Designing a nanobody against a NarL/FixJ response regulator

A methionine sits midway along a helix of our target, a DNA-binding NarL/FixJ family response regulator from Nocardioides. Its flexible, sulfur-containing side chain has valine, leucine and glycine for neighbours, with an arginine beside it and a glutamate farther along.

Target sequence: MIRVVIADDHVLVRMGIGTILGEQRDITVCGSAGTGEDAVALARTLAPDVVLLDLSMPGCGGLAAAAEIVAANAGVHVLVHTCHGAPALIRAALAVGATGYLFKGADAGQIVDAVRAVHRGDVWLCPAAATALADDLLIEDSRPPRNRGGRPRHRRGPWVRRPTR

Starting nanobody sequence: QVQLQESGGGLVQPGGSLRLSCAASGSTFGIYVMGWYRQAPGKQRELVAAINTYGSTYYADSVKGRFTISRDNAKNTVYLQMNSLKPEDTAVYYCTAYDARTNYEYWGQGTQVTVSS

The two are predicted to dock like this:
């Protein structure tokens, strides 16, 4: 049973996503929150498997809530659910430890697949988010090499890995 | 597309009761979060009550204990039972249907509720 907290300041969104997830035999919505602060509190008290988190909530903001949830609760995965797809925002969400990025308006199959994937420990990105991030990584790879400190080290082989995909 | 038709509004004395109905047509009713908004003159619309497919409900603090939302999926209809009505409940009431799969909200044309002594 995958236990989900839904965090979004829009009541109808929380209820609509709750309907989609509640139809799944392996998923239960164990709580909902209208603010980032309440999402953090529920993550602590309920210990859900997944927090489905809107980035636009009032208060400390969704990214701050995501960071706090991940930092304080080792078994809790954050799946971002938002209208926004700027590459910088996707990177920031991943950097604070979110492992999924899903757009509002995704069909029921995508929503359910994302919840199941992040529960398994996979990273799940909708196609548009994955494309935006891949394009951004290609721009980074074309930049001049950065200074790696004061002393050169022995060069690693051809799989000194740049971010791929 | 879904089309929404409200009925049951009218004039009532303070302390009285009304039941609003909203019939949905044109699309599958059972996938929507059904809701009631209201708008008083000069004020912003506010969500009064909502109900999902499974019967879980939301109520605004101003109406808790007085209003009850329910749905009949066989009739594609949502209801708002309004008890202990107050003058501040005077507004146009709008039925809504929210589809989380498209992030789209459909609206009815509204029905007037007037609570006057």
């Amino acid at each position: 049973m995958i236990r989900v907290v839904i965090a979004d300041d829009h009541v109808l969104v929380r209820m609509g996503i709750g309907t989609i997830l509640g139809e799944q035999r392996d998923i239960t919505v164990c709580g909902s929150a209208g603010t980032g602060e309440d999402a953090v509190a529920l993550a602590r008290t309920l210990a859900p498997d997944v927090v489905l988190l809107d980035l636009s909530m009032p208060g400390c903001g969704g990214l701050a809530a995501a960071a706090e949830i991940v930092a304080a609760n080792a078994g809790v995965h954050v799946l971002v659910h938002t209208c926004h797809g700027a590459p910088a925002l996707i990177r920031a969400a991943l950097a604070v430890g979110a492992t999924g990025y899903l757009f509002k308006g995704a069909d029921a199959g995508q929503i359910v697949d994302a919840v199941r994937a992040v529960h398994r420990g996979d990273v799940w990105l909708c196609p548009a988010a994955a494309t935006a991030l891949a394009d951004d990584l290609l721009i980074e790879d074309s930049r001049p090499p950065r200074n790696r400190g004061g002393r050169p080290r022995h060069r690693r082989g051809p799989w000194v890995r740049r971010p791929t995909r | 597309q879904v089309q929404l038709q409200e009925s049951g509004g009218g004039l009532v004395q303070p302390g009285g009761s009304l039941r609003l109905s909203c019939a949905a047509s044109g699309s599958t009713f059972g996938i929507y979060v059904m809701g009631w908004y209201r708008q008083a003159p000069g004020k912003q619309r506010e969500l009064v009550a909502a109900i999902n497919t499974y019967g879980s409900t939301y109520y605004a603090d101003s109406v808790k204990g007085r209003f009850t939302i329910s749905r009949d999926n066989a009739k594609n209809t949502v209801y708002l039972q309004m008890n202990s009505l107050k003058p501040e409940d005077t507004a146009v009431y709008y039925c809504t249907a929210y589809d989380a799969r498209t992030n789209y909200e459909y609206w009815g044309q509204g029905t007037q509720v007037t609570v006057s002594s």

All structures and binding effects here are computed from modelled interfaces, not measured. Numbering runs sequentially along each chain and follows no antibody scheme.

That methionine, Met15, initially meets binder Val33 and Ala50. The nanobody approaches with its binding loops (CDR1, CDR2 and CDR3) and part of its framework. Each candidate is made from, and compared with, the best design so far, called the reference.

1. Does Y32K+Y58E improve complementarity with the target? Prediction: yes, binding improves. In CDR1, Tyr32 has no lasting contact, whereas Lys32 lies against target Thr19 and Ile20 and forms a salt bridge with Glu23. In CDR2, Glu58 keeps the old tyrosine's contact with target Val11, adds Met15 and pairs with Arg14. Binder Asn52 also gains a hydrogen bond to target Thr19. Matching charges toward both ends of the helix probably helps, though neither replacement is tested alone. Both enter the reference.

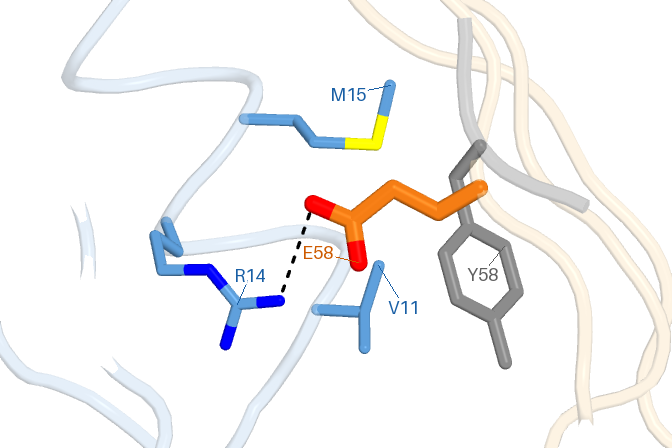
Y58E beside target Val11, Arg14 and Met15, with the old side chain gray, the new one orange and target residues blue. In every panel, a dashed line is a polar contact in that particular model; some don't hold up in repeat predictions, and the text doesn't count them.

2. Could you tell whether N52T+T57R+Y98R+A100Q improves affinity? Prediction: no, affinity drops. Binder Thr52 touches target Met15 but lacks the asparagine's hydrogen bond to Thr19. In CDR3, Arg98 retains the tyrosine's contacts with target Leu12 and Val13 but loses Gly16. Binder Gln100 meets target Gly16 and Ile20 as alanine does, and position 57 stays peripheral. Placing a charge against nonpolar side chains may contribute to the decline. The reference stays.

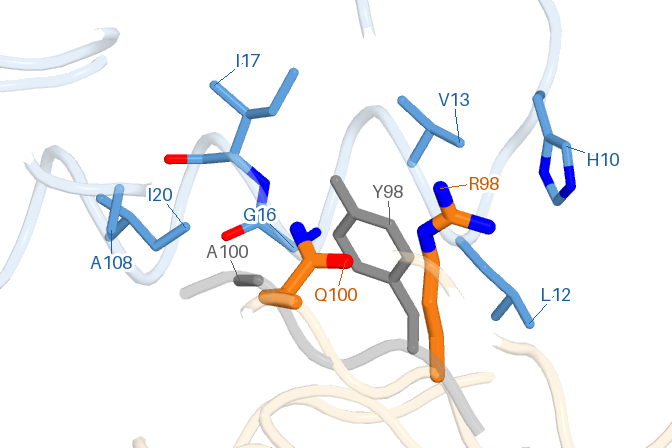
A100Q and Y98R near target Leu12, Val13, Gly16 and Ile20.

3. Which tag fits K32Y+E58Y+A100S: better, worse or tie? Prediction: worse, by a wide margin. The candidate has no reliable modelled placement, so its contacts cannot be read. Restoring the tyrosines removes the charges that pair with target Glu23 and Arg14, a plausible cost. Serine simultaneously replaces an alanine lying against target Gly16 and Ile20, and its effect cannot be separated. Nothing is carried forward.

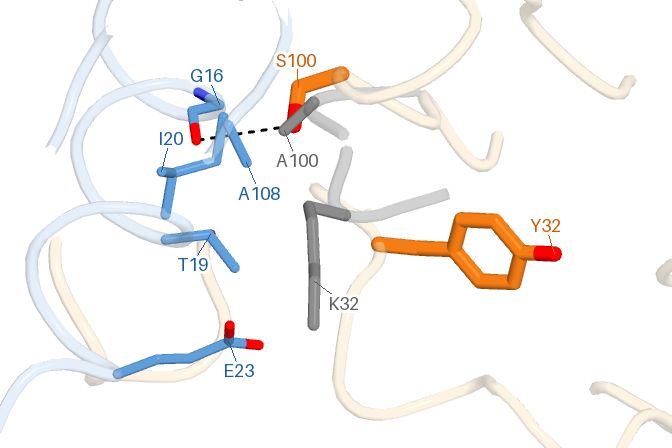
A100S and K32Y with target Gly16, Thr19, Ile20, Glu23 and Ala108.

4. Is there any binding benefit from E58P+Y98G+R101K+N103H? Prediction: none, it is a severe liability. The binding arrangement is uncertain, leaving only the old contacts as clues. Proline cannot supply the salt bridge to target Arg14, and glycine removes the ring covering target Leu12, Val13 and Gly16. Either loss could matter. Binder Asn103, which meets target Lys104, and the peripheral Arg101 change too. We keep the reference.

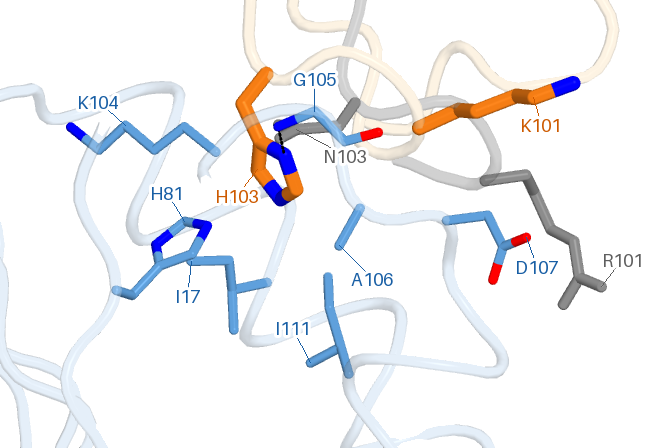
N103H and R101K near target Lys104, Gly105, Ala106 and Asp107.

5. Would V33H+T53N+T102H be a step backward? Prediction: yes, binding worsens sharply. In the reference, binder Val33 nestles against target Leu12 and Met15, while binder Thr53 and Thr102 only graze target Thr19 and Gly105, respectively. A larger, more polar histidine may suit the nonpolar surroundings of position 33 poorly, but no dependable complex emerges to confirm this. The replacements are dropped.

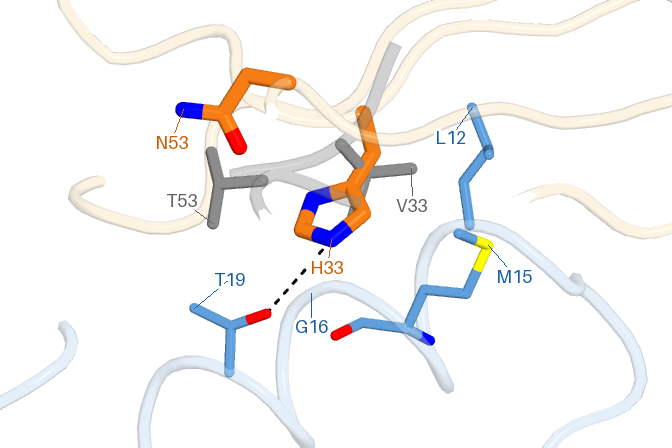
V33H and T53N beside target Leu12, Met15, Gly16 and Thr19.

6. Is T96A+R101K a better binder, a worse binder or equivalent? Prediction: equivalent. Both CDR3 positions are on the fringe of the interface. Alanine, like threonine, just brushes target Leu12. Lysine preserves the arginine's positive charge and its faint contact with target Asp107 and Ala108. Binder Lys32 loses its contact with target Ile20 at no evident cost. Mild changes at marginal positions seem tolerated, and the reference stands.

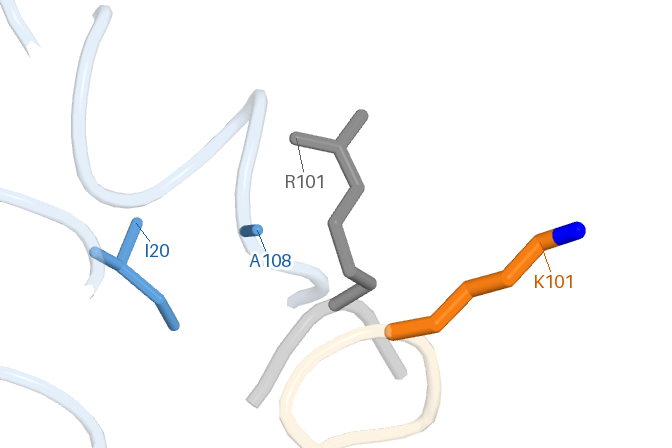
R101K with target Ile20 and Ala108.

7. Does T57K+Y98D improve the fit to the target? Prediction: no, binding worsens greatly. Binder Tyr98 spans target Leu12, Val13 and Gly16, but Asp98 reaches only Leu12. A short carboxylate covers little nonpolar surface and is costly to withdraw from water. Since binder position 57 gives up only a glancing contact with target Met15, the aspartate is the likelier cause. Neither replacement is kept.

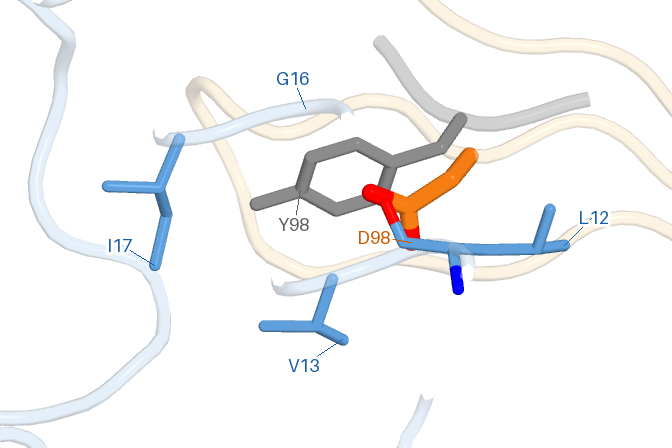
Y98D beside target Leu12, Val13, Gly16 and Ile17.

8. Can you say whether V33A+T53S+A100S+T102G raises affinity? Prediction: yes, affinity improves. Binder Ser100 trades the alanine's contacts with target Gly16 and Ile20 for a hydrogen bond between its backbone and that of target Ala108. Binder Gly102 skims the target loop from Gly105 to Asp107, and its flexibility may help CDR3 settle there. The smaller Ala33 still meets target Leu12 and Met15, while Ser53 remains at the edge of target Thr19. Elsewhere, binder Tyr104 gains target His10, although binder Tyr37 and Ala50 loosen their contacts. A100S also appears in candidate 3, so its value may depend on its companions. All four replacements join the reference.

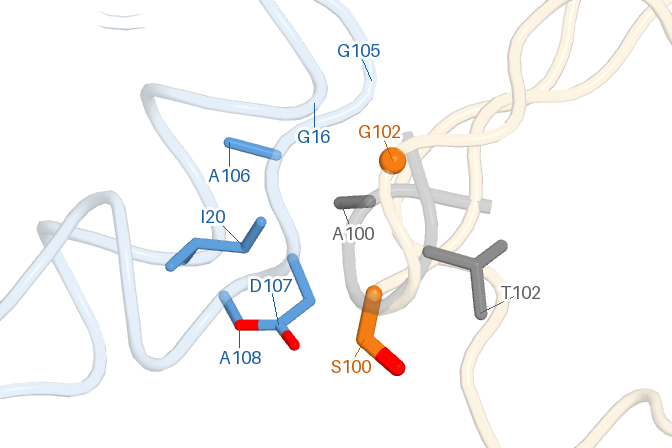
A100S and T102G near target Gly16, Ile20 and Gly105 through Ala108.

9. Should A33F+R101P be tagged better, worse or tie? Prediction: much worse. Binder Ala33 already reaches target Leu12 and Met15, so a phenyl ring probably crowds the helix. Binder Arg101 makes little contact, but proline could distort the backbone next to the hydrogen bond with target Ala108. Both ideas are tentative because the candidate cannot be placed with confidence. The reference is unchanged.

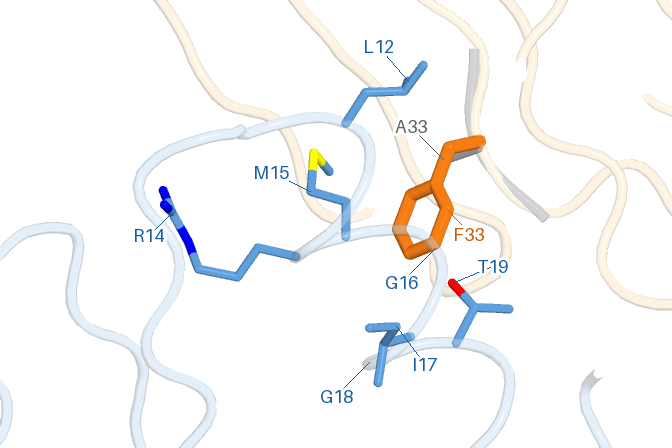
A33F laid onto the reference pose, with target Leu12, Met15, Gly16 and Thr19.

10. Does K32Y+Y54R+Y104R bring any binding benefit? Prediction: none, it is a major liability. Binder Tyr32 still touches target Gly16, Thr19 and Ile20, but the salt bridge to Glu23 and the backbone hydrogen bond to Thr19 disappear. Binder Arg54 also leaves target Glu23, bonding instead to the backbone of Gly22. Binder Arg104 abandons the tyrosine's contacts with target His10, Val13 and Lys104, and Ser100 loses its bond to target Ala108. The cost is probably spread across these regions, and the set is discarded.

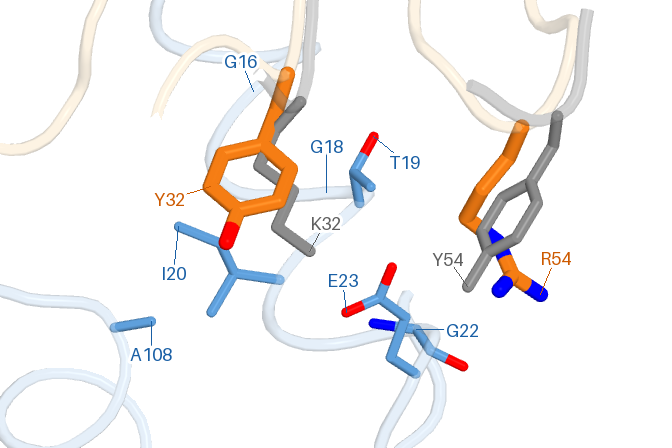
K32Y and Y54R near target Thr19, Ile20, Gly22 and Glu23.

11. Would A50K+I51Q+Y104R set this binder back? Prediction: yes, binding worsens severely. No trustworthy arrangement is found. In the reference, binder Ala50 and Ile51 lightly touch target Met15, and Ala50 also borders target Val11, an unpromising setting for a long, charged lysine. Y104R again removes the ring next to target His10 and Val13. Either change could contribute, as could I51Q. The reference stays.

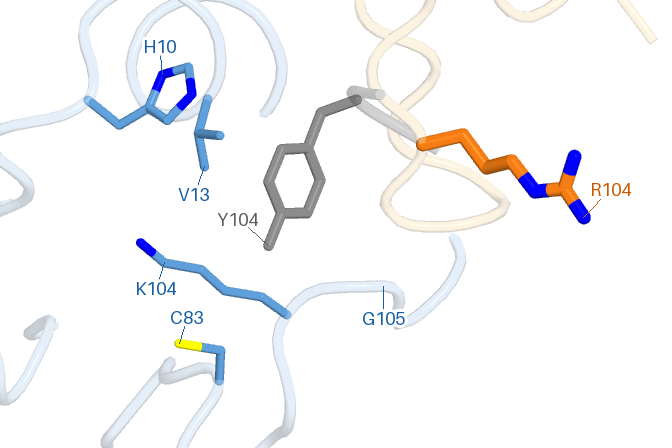
Y104R laid onto the reference pose, with target His10, Val13, Cys83 and Lys104.

12. How would you evaluate S53N+Y54F+Y98M+Y104L: better, worse or equivalent? Prediction: a worse binder. In CDR2, Asn53 engages target Thr19 more closely than serine, adding a backbone hydrogen bond as Asn52 loses its own bond there. Binder Phe54 keeps target Thr19 and Glu23 and adds Gly22. In CDR3, however, Met98 lets go of target Val13, and Leu104 finds no stable partner. Hydrophobicity alone may not substitute for the tyrosines' shape and reach. None of this is retained.

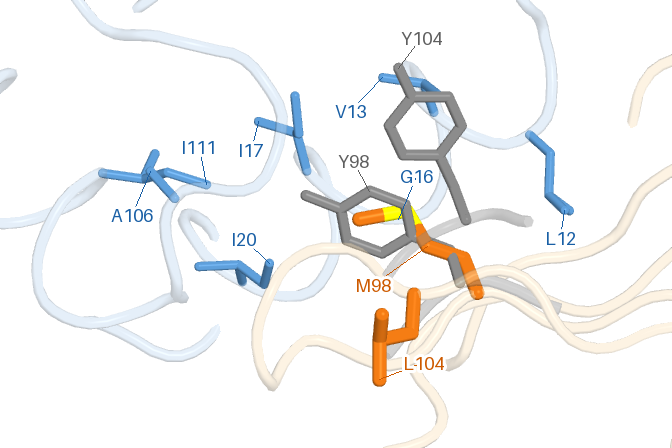
Y98M and Y104L with target Leu12, Val13, Gly16 and Ile17.

13. Does A50M+G102N improve complementarity at the interface? Prediction: no, binding is far weaker. Binder Met50 presses against target Val11, Leu12 and Met15, where alanine makes little contact. Meanwhile, binder Asn102 skims only Gly105 of the target loop, and binder Tyr104 loses target His10 and Val13. Extra bulk may shift the nanobody, buying contact in one place at the expense of another, or the glycine's flexibility may be missed. We keep the reference.

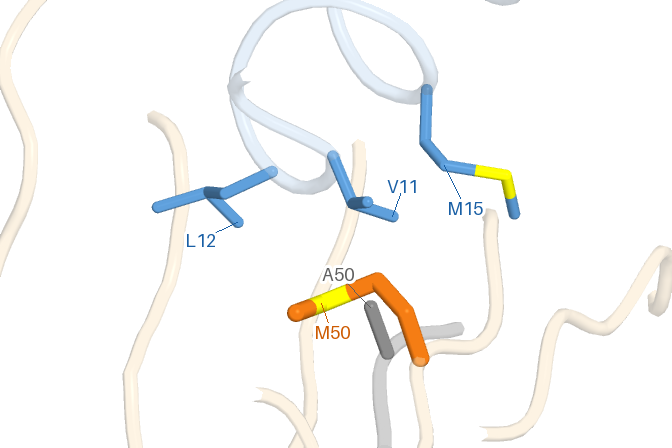
A50M beside target Val11, Leu12 and Met15.

14. Could you judge whether M34Y+N52R+Y98W improves affinity? Prediction: no, affinity drops steeply. Binder Trp98 keeps the tyrosine's partners and extends to target Ile20, while position 34 stays marginal. Yet binder Arg52, lying along target Met15 and Gly18, lacks the hydrogen bond to Thr19. Binder Thr96 also loosens from target Leu12, and binder Tyr104 from target His10 and Val13. The larger side chains appear to disturb their neighbours, and all are dropped.

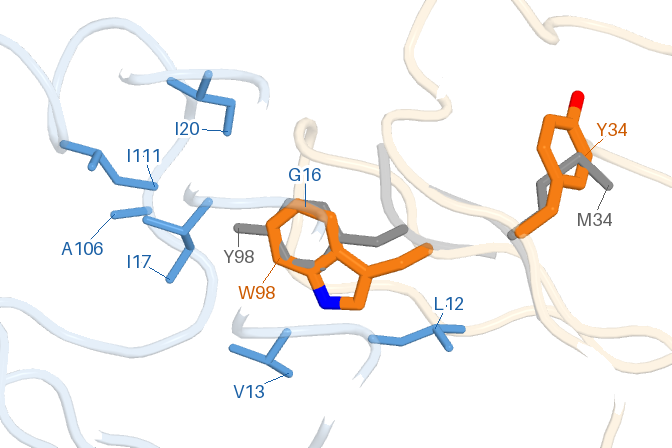
Y98W and M34Y near target Leu12, Val13, Gly16 and Ile20.

15. Better, worse or tie: which describes A50Y+Y54W+S56N+Y104F? Prediction: far worse. Binder Tyr50 reaches target Val11 and Leu12, but Trp54 exchanges target Thr19 for Gly22, and Asn52 loses its bond to that threonine. Binder Phe104 retains target His10 and Val13 without Lys104, while position 56 remains peripheral. Crowding in CDR2 would fit the other enlargements of Ala50, although none isolates that position. The reference stands.

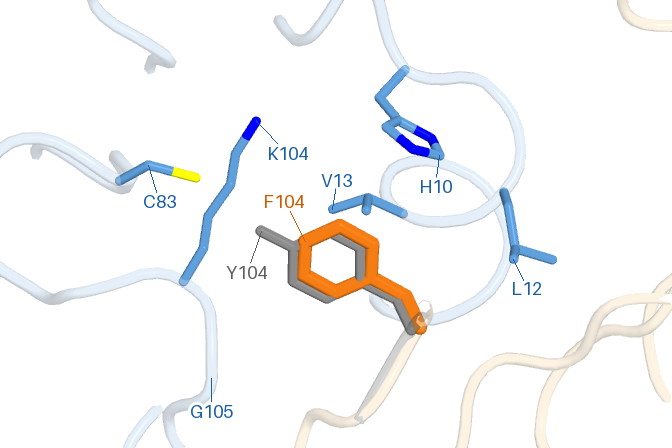
Y104F with target His10, Val13, Cys83 and Lys104.

16. Is any binding benefit expected from F29S+G30S+S53P? Prediction: yes, a benefit. Binder Pro53 rests against target Thr19, which serine only brushes, and binder Ala50 regains target Met15. Proline offers a compact nonpolar ring and may steady CDR2. Positions 29 and 30 in CDR1 have no persistent target contact before or after, so contacts do not explain any part they play. All three replacements enter the reference.

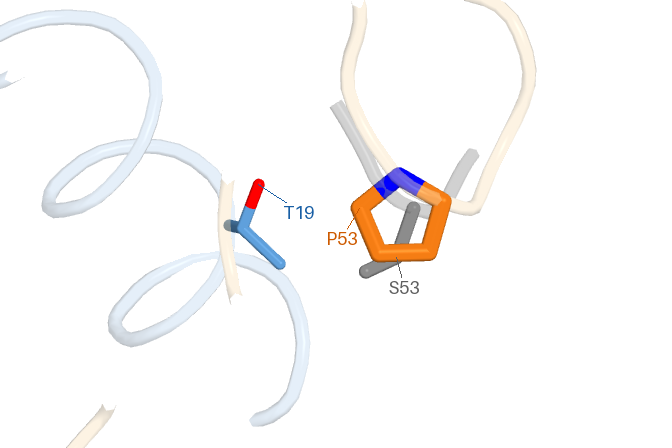
S53P beside target Thr19.

17. Would P53G+T96S be a step backward? Prediction: no, more like standing still. Binder Gly53 replaces the proline's contact with a backbone hydrogen bond to target Thr19, while Asn52 loses its bond there. Binder Ser96 sits farther from target Leu12 than threonine does, but framework Tyr37 picks up that leucine, and binder Tyr54 bonds to the backbone of target Gly22. Gains and losses seem to balance, so the reference stays.

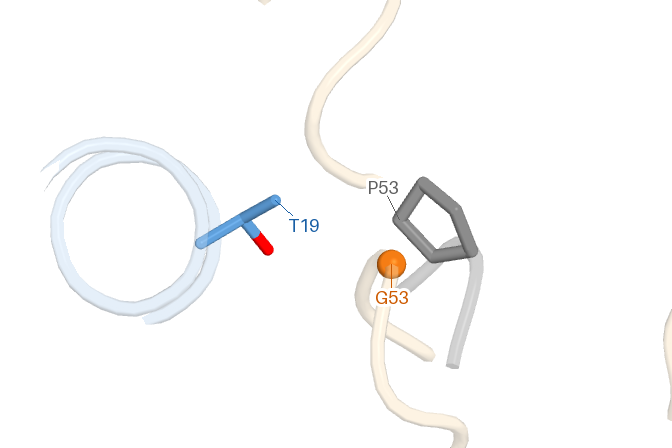
P53G beside target Thr19.

18. Does M34W+P53L+A97I+G102H make a better, worse or equivalent binder? Prediction: a much worse binder. Binder Trp34 and Ile97 add bulk yet still only graze target Leu12. Binder Leu53 meets target Thr19 as proline does, and His102 brushes target Lys104 and Gly105 while leaving Ala106 and Asp107. Binder Asn52 loses its bond to target Thr19, and Tyr54 switches its hydrogen bonding to the target backbone. These shifts do not clearly explain so large a drop, and strain within the nanobody may contribute. The set is discarded.

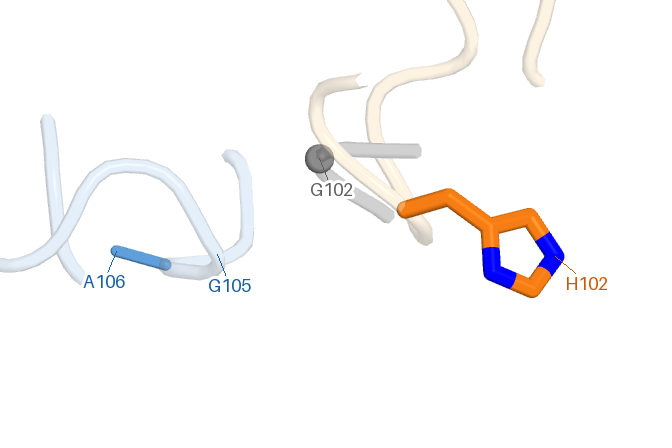
G102H near target Gly105 and Ala106.

The best design overall is candidate 16, which carries F29S+G30S+Y32K+V33A+T53P+Y58E+A100S+T102G relative to the start. It is predicted to bind far better than the starting nanobody, with a confidently modelled interface.

Final sequence: QVQLQESGGGLVQPGGSLRLSCAASGSTSSIKAMGWYRQAPGKQRELVAAINPYGSTEYADSVKGRFTISRDNAKNTVYLQMNSLKPEDTAVYYCTAYDSRGNYEYWGQGTQVTVSS

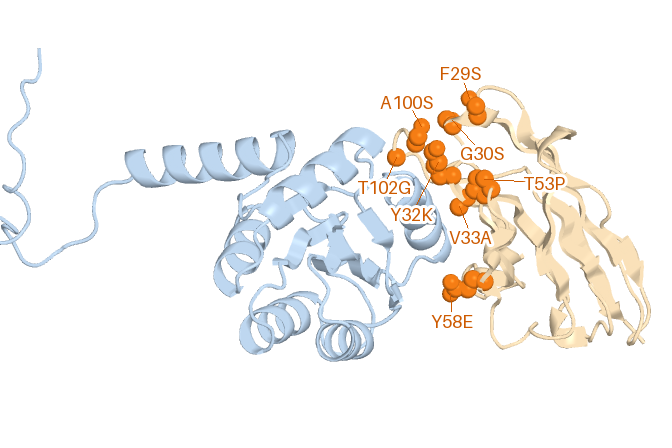
The whole final complex, with the target pale blue, the binder pale orange and side chains that differ from the start as orange spheres.

The predictions favor a binder that covers the helix's nonpolar face and matches the charges flanking it: binder Lys32 for target Glu23, and binder Glu58 for target Arg14. They favor tyrosines in CDR3, with Tyr98 over target Leu12, Val13 and Gly16, and Tyr104 against target His10 and Val13. In CDR2, polar Asn52, compact Pro53 and aromatic Tyr54 gather around target Thr19, though the hydrogen bonding there can rearrange. Small residues suit the remaining close approaches: binder Ala33 and Ala50 by target Met15, and binder Ser100 and Gly102 by target Ala108 and the loop before it.

Because replacements always come in groups, advice on single positions is an inference. Within that limit, the predictions argue against removing the salt bridges, adding bulk at binder positions 33, 50 or 102, and replacing Tyr98 or Tyr104, especially with charged side chains.